The target is DES52_10310, a Deinococcus protein of the UPF0102 family. Its binding site is a face of beta strands bordered by loops and helices, and the binder is a 79-residue miniprotein with three helices. All structures and binding outcomes here come from computation rather than measurement.

Target sequence: MKGADAEDLALKHLLDEGHELLARNFRVPGGELDLVTRQKGVVVFTEVKHRHATSHGAAAEMLTARKLALLRRTAAFFLHKTFGRDDVPCRFDFVAIQGDVSRGTLLHLENVE

Starting binder, our initial baseline: METLAEQFNRVMRQFDKAMAAKLSELPDDDEEIRRRAEEVRRRMEELAEEIRKVDESDPEAARSLRRKMLSLVELFLFL

Here is the predicted structure of the unmutated complex.
């Protein structure tokens, strides 16, 4: 029922949209990438957020800015490790899942940075 | 290739579905959360107006509106 279930839903959605999975839960000291895929020659880093309850609206916006900076650094590491360089075409996507994962409702925002 | 307007329309459909699900799960007398959710919806509709007027060939303007869309979706998610 946890974040893994939400990531499974997000991954299924991305696969249905023609993405190819490259990595899941890629981790380095100080950073993590939820889903890394490739679609039409572009490497896509997707952050997955799932909430059932309680708002953290203003804090979420602050975490988003700081989180994006961290994601960029971690993504550069992934690209270097995987392709030997970090100037590979890439983008950042966001998937939000509200409520029960079994309902299959999600919002997919492409190219958020 | 999805334009900013096409992305917004798709995200708005996803948002409407998620909003309906969220409201159906709230207690009938939870007026504060209902009001806040409707405020986010209203701001999404205002964003629709901005997107209709934007020159999508201006990459900074388009990026700014995508960030606003993200912020509203996050605000909704954390209600």
């Amino acid at each position: 029922m946890k974040g893994a279930d939400a990531e499974d839903l997000a991954l299924k959605h991305l696969l249905d949209e023609g993405h190819e999975l490259l990595a899941r839960n890629f981790r380095v000291p100080g950073g993590e990438l939820d889903l890394v895929t490739r679609q039409k020659g572009v490497v896509v880093f997707t952050e997955v957020k799932h909430r059932h309850a309680t708002s953290h609206g203003a804090a979420a916006e602050m975490l988003t800015a700081r989180k994006l900076a961290l994601l960029r650094r971690t993504a550069a590491f992934f690209l270097h490790k995987t392709f030997g360089r970090d100037d590979v075409p890439c983008r950042f996507d966001f998937v939000a899942i509200q409520g029960d994962v079994s309902r299959g409702t999600l919002l997919h925002l492409e190219n958020v940075e | 290739m999805e334009t900013l307007a096409e992305q917004f329309n798709r995200v708005m459909r996803q948002f409407d579905k998620a909003m309906a699900a969220k409201l159906s799960e709230l207690p009938d007398d939870d007026e504060e959360i209902r009001r806040r959710a409707e405020e986010v919806r209203r701001r999404m509709e205002e964003l629709a107006e901005e997107i209709r007027k934007v020159d999508e060939s201006d990459p900074e303007a388009a990026r700014s509106l995508r960030r606003k869309m993200l912020s509203l979706v996050e605000l909704f998610l954390f209600l």

Each design is built on the baseline and compared with it.

## Design 1: positions 73, 74 and 77

With p.Val73Trp/p.Glu74Leu/p.Leu77Asn, predicted affinity falls sharply. The original helix 3 side chains cover the target's strands, including Phe94, Ala96, Leu107 and Leu109. The variant cannot be placed reliably, so crowding by tryptophan and lost packing from asparagine are only possible causes.

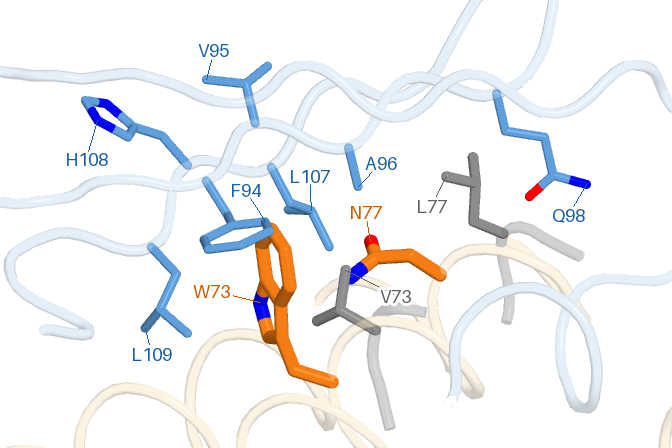
p.Val73Trp and p.Leu77Asn near target Phe94, Ala96 and Leu107, with old side chains gray, new ones orange and target residues blue. Here and below, any dashes link polar atoms that lie close in one sampled model; only those that persist from model to model count as bonds in the text.

## Design 2: positions 66, 69 and 74

The modelled interaction gets much weaker with p.Arg66Asn/p.Met69Leu/p.Glu74Asp. The binder shifts, and these helix 3 positions leave the target's Asn111, Leu109 and Phe94, respectively. Asn66 finds the backbone of target Ala60, but the other two shortened side chains make only glancing contact.

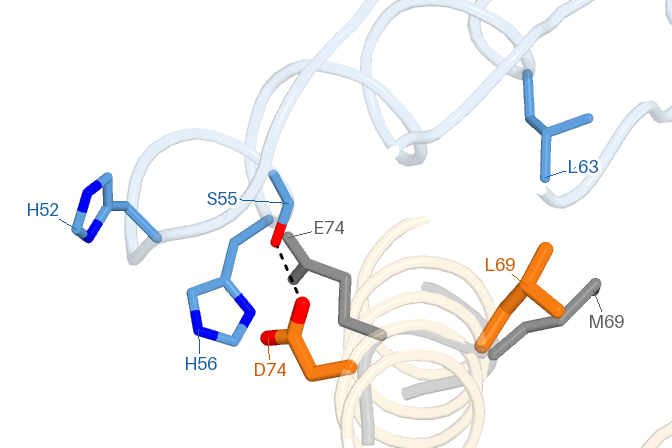
p.Glu74Asp and p.Met69Leu near target Ser55 and Leu63, with the old binder overlaid on the new pose.

## Design 3: positions 25, 36 and 73

p.Glu25Gly/p.Arg36His/p.Val73Ile is expected to hurt badly. Ile73 keeps valine's partners, and position 36 has no lasting contact either way. Gly25 loses a salt bridge to target Arg103 and may also loosen helix 1, making it a plausible culprit.

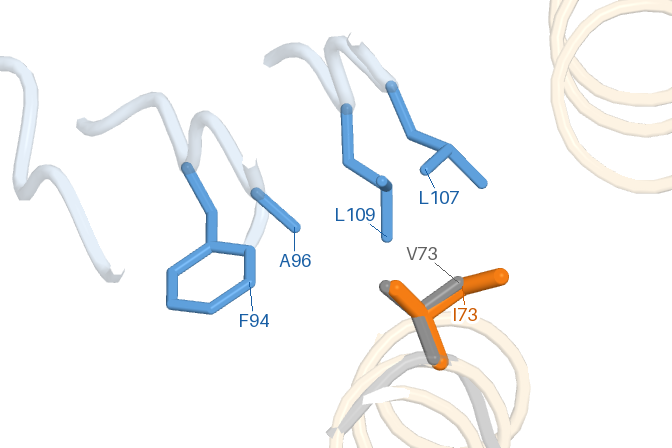
p.Val73Ile beside target Phe94, Leu107 and Leu109.

## Design 4: position 67

Predicted affinity falls with p.Arg67Tyr. Tyrosine leaves the target's Glu113 to lie against its Leu68 and hydrogen-bond to its Leu63 backbone. A positive charge may suit that acidic neighbor better.

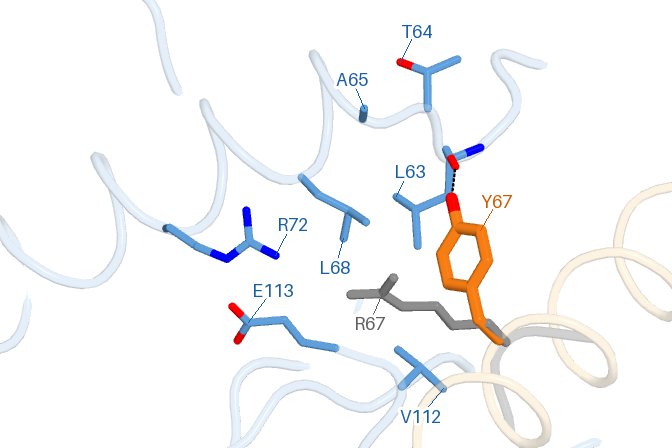
p.Arg67Tyr among target Leu63, Leu68 and Glu113.

## Design 5: positions 7, 78 and 79

p.Gln7Ile/p.Phe78Lys/p.Leu79Phe is predicted to be very harmful. No dependable pose emerges. Isoleucine cannot reproduce Gln7's hydrogen bond to the target's Glu110 backbone, and lysine would put a positive charge where Phe78 rests on target Arg51. Either could contribute.

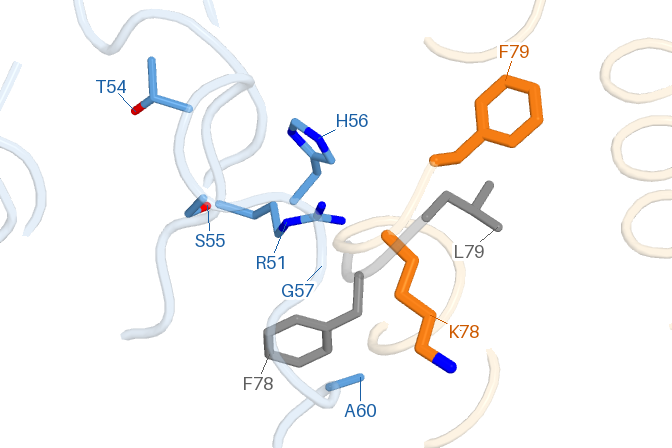
p.Phe78Lys and p.Leu79Phe near target Arg51, Ser55 and Ala60.

## Design 6: positions 2, 14 and 78

p.Glu2Lys/p.Gln14Phe/p.Phe78Ala makes the modelled interaction weaker. Lys2 gains a salt bridge to target Glu17. However, Phe14 trades a hydrogen bond to the target's His108 backbone for wider packing, and little Ala78 no longer reaches target Arg51 or Ala60.

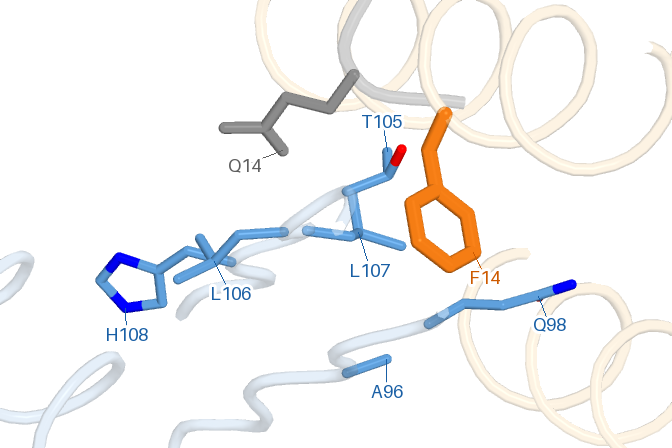
p.Gln14Phe beside target Thr105, Leu107 and His108.

## Design 7: position 70

p.Leu70Ala is predicted to be harmless, with no real gain. Alanine loses target Leu109 but still touches Phe94 and Val112. New contacts may compensate: binder Val73 reaches target Phe94, and binder Glu74 pairs with target Lys49.

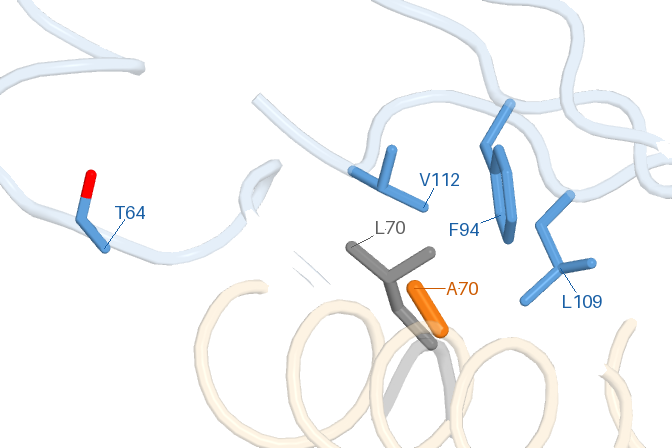
p.Leu70Ala near target Phe94, Leu109 and Val112.

## Design 8: position 2

Predicted affinity rises with p.Glu2Lys. Near the binder's N-terminus, a like-charge encounter with target Glu110 becomes a salt bridge. Binder Arg10 also gains a salt bridge to target Glu17 and more contact with His108. This acidic edge seems to favor positive charge, and Lys2 joins the baseline.

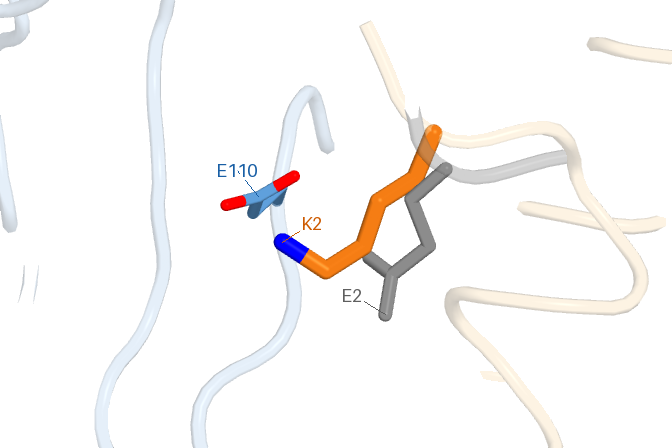
p.Glu2Lys next to target Glu110.

## Design 9: position 74

p.Glu74Gln leaves predicted affinity about level. Like glutamate, glutamine lies against the target's Met62 and Phe94 and hydrogen-bonds to its Leu63 backbone, so the charge appears dispensable. The baseline keeps Glu74.

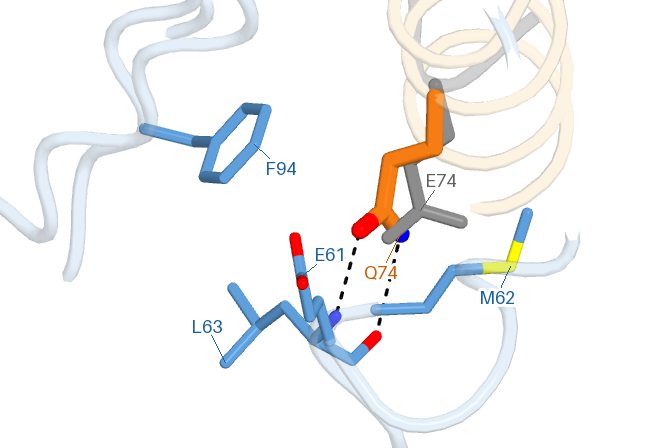
p.Glu74Gln beside target Met62, Leu63 and Phe94.

## Design 10: positions 14, 29 and 74

p.Gln14Phe/p.Asp29Asn/p.Glu74Gln is expected to hurt. Gln74 is neutral alone and position 29 stays off the interface, so suspicion falls on Phe14. It again loses the hydrogen bond to target His108, while binder Lys2 and Arg10 each lose a salt bridge.

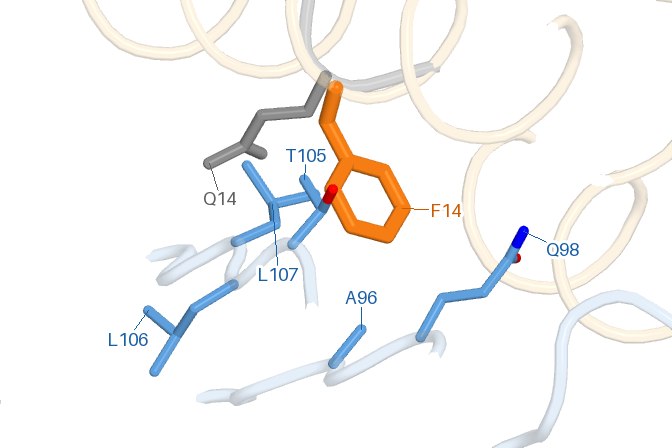
p.Gln14Phe near target Thr105, Leu106 and Leu107, with the old binder overlaid on the new pose.

## Design 11: positions 7, 10 and 76

Predicted affinity falls steeply with p.Gln7Arg/p.Arg10Lys/p.Phe76Ile. Arg7 still bonds to the target's backbone. Lys10 keeps the salt bridge to target Glu17 but loses Glu110 and His108, perhaps because lysine lacks arginine's several hydrogen-bond donors. Ile76 meanwhile swaps target Gln98 for Thr105.

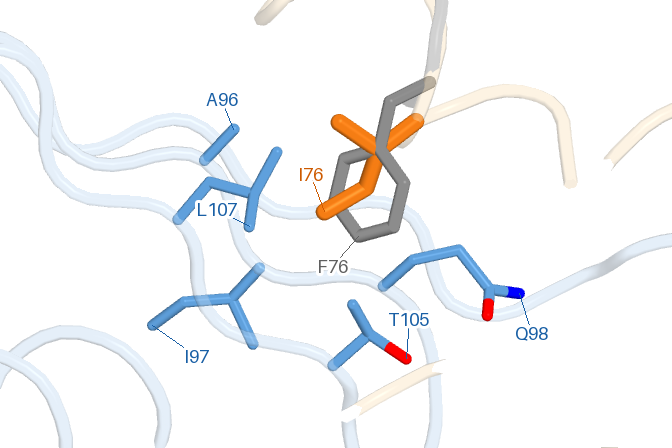
p.Phe76Ile near target Ala96, Gln98 and Leu107.

## Design 12: position 79

p.Leu79Gln is predicted to be very harmful. The variant has no trustworthy pose, although the binder's terminal leucine only grazes target Ser55 and Gln98. Those contacts do not explain the result.

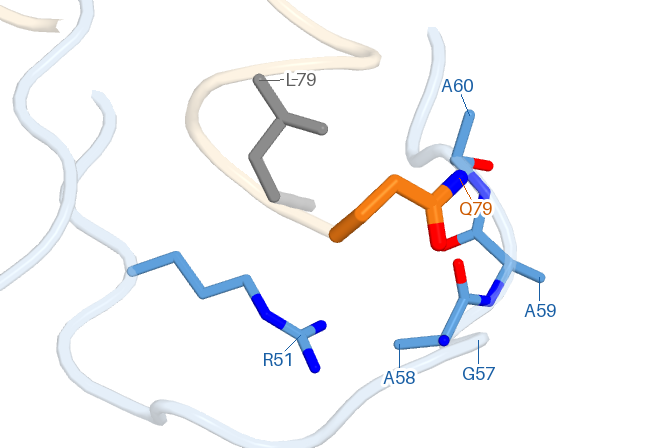
p.Leu79Gln near target Arg51 and Ala60, with the variant overlaid on the earlier pose.

## Design 13: position 66

The modelled interaction is essentially unchanged by p.Arg66Gln. Glutamine only brushes target Asn111, where arginine sits more snugly, suggesting that this contact adds little. Arg66 stays in the baseline.

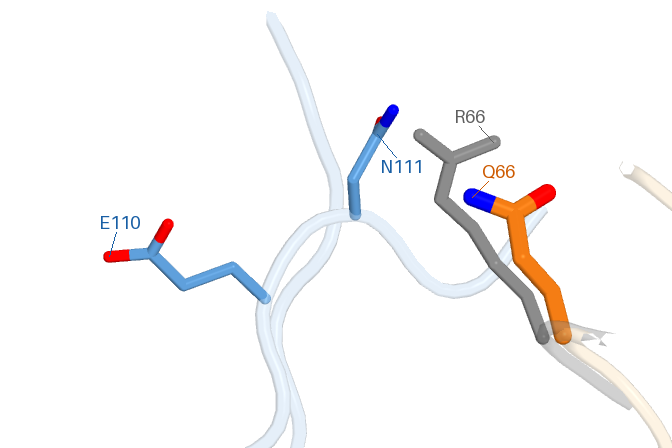
p.Arg66Gln beside target Glu110 and Asn111.

## Design 14: positions 21, 26 and 62

With p.Ala21Ile/p.Leu26Phe/p.Ala62Lys, the modelled interaction gets stronger. On helix 1, Ile21 rests against target Arg103, which alanine hardly reaches, and binder Phe76 adds contact with target Ile97. Phe26 and Lys62 make no persistent target contact but could act indirectly, so credit cannot be assigned. All three enter the baseline.

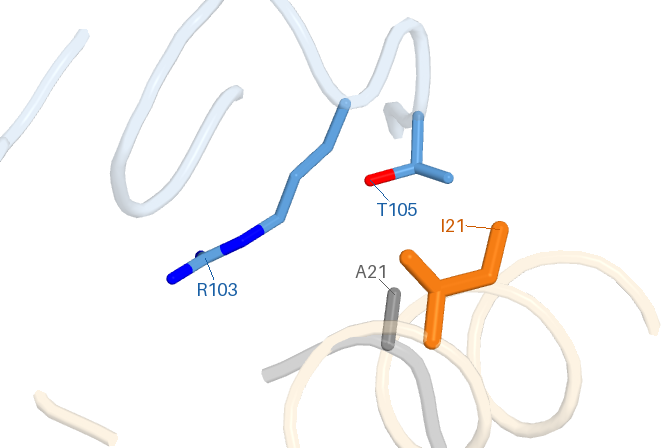
p.Ala21Ile beside target Arg103 and Thr105.

## Design 15: position 76

p.Phe76Leu sends predicted affinity down sharply. The ring spans the target's Ala96, Ile97, Gln98 and Leu107, whereas Leu76 makes only a backbone hydrogen bond to Gln98. The pose shifts, and binder Lys2 and Arg10 each lose a salt bridge. The broad ring probably helps seat the whole binder.

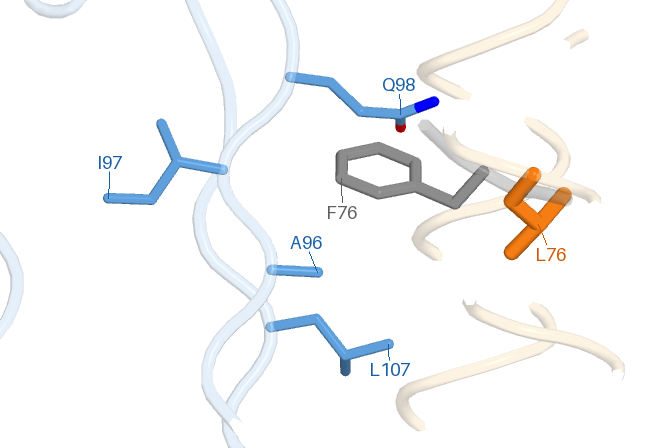
p.Phe76Leu near target Ala96, Ile97, Gln98 and Leu107.

## Design 16: positions 66, 70 and 78

p.Arg66Glu/p.Leu70Tyr/p.Phe78Met is predicted to be harmful. Glu66 lets go of target Asn111, and Tyr70 exchanges target Phe94 for Val112. Met78 keeps a backbone hydrogen bond with target Ser55 but lies along that loop, losing the ring's contacts with Arg51, Ala60 and Met62. Any of these could matter.

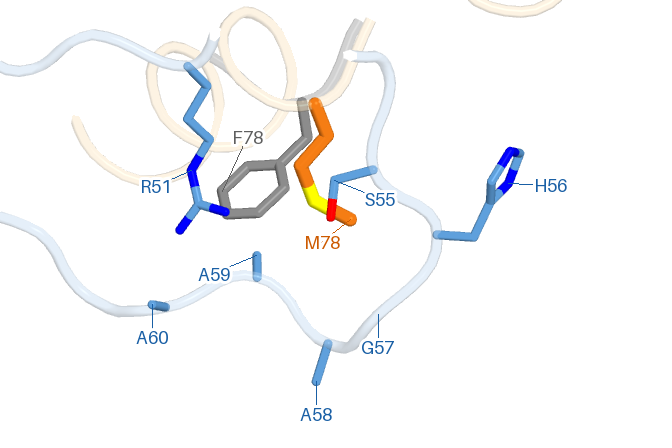
p.Phe78Met among target Arg51, Ser55 and Ala60.

## Design 17: positions 7, 73 and 77

The modelled interaction gets far weaker with p.Gln7Arg/p.Val73Leu/p.Leu77Phe. Yet Arg7 gains a salt bridge to target Glu110, Leu73 keeps its partners, and Phe77 touches more of the target. Binder Arg10 loses contacts with target His108, and binder Val11 with Leu107, so the extra bulk may unsettle helix 1.

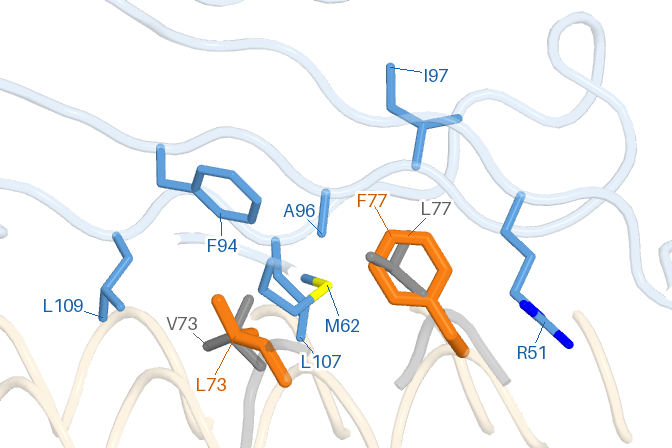
p.Leu77Phe and p.Val73Leu near target Arg51, Phe94 and Leu107.

## The resulting binder

Design 14 is the best overall. It carries p.Glu2Lys/p.Ala21Ile/p.Leu26Phe/p.Ala62Lys, its interface is confidently modelled, and its predicted affinity is far above that of the starting binder.

Final sequence: MKTLAEQFNRVMRQFDKAMAIKLSEFPDDDEEIRRRAEEVRRRMEELAEEIRKVDESDPEAKRSLRRKMLSLVELFLFL

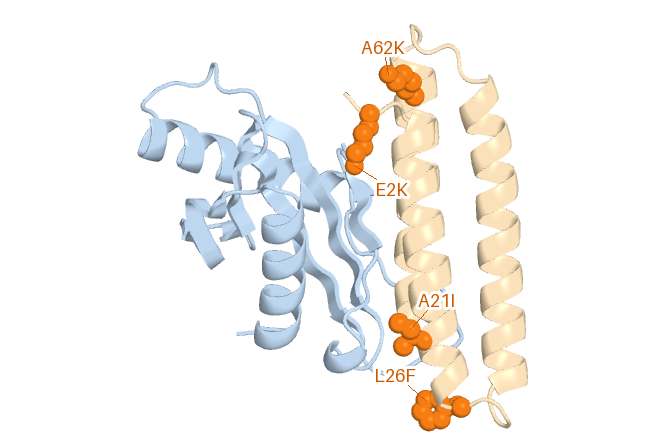
The final complex, with the target pale blue, the binder pale orange and substituted side chains as orange spheres.

The predictions favor a well-fitted hydrophobic center over the target's Phe94, Ala96, Leu107 and Leu109. On the binder, that means an aromatic ring at 76 and modest aliphatic side chains at 73 and 77, supported by Val11, Phe15 and Met69. They also favor Phe78 against target Arg51, although substitutions at 73, 77 and 78 appear only in combinations.

Around that center, they favor positive charge at binder positions 2 and 10, facing target Glu110 and Glu17, and a hydrogen-bonding Gln14 at target His108. Binder Ile21 and Glu25 appear to suit target Arg103, offering packing and opposite charge. Gln66, Ala70 and Gln74 are each tolerated in the binder.

The single substitutions the predictions warn against are leucine at 76, glutamine at 79 and tyrosine at 67. More tentatively, they discourage phenylalanine at 14 and added bulk at 73 and 77, where touching more of the target need not mean stronger predicted binding.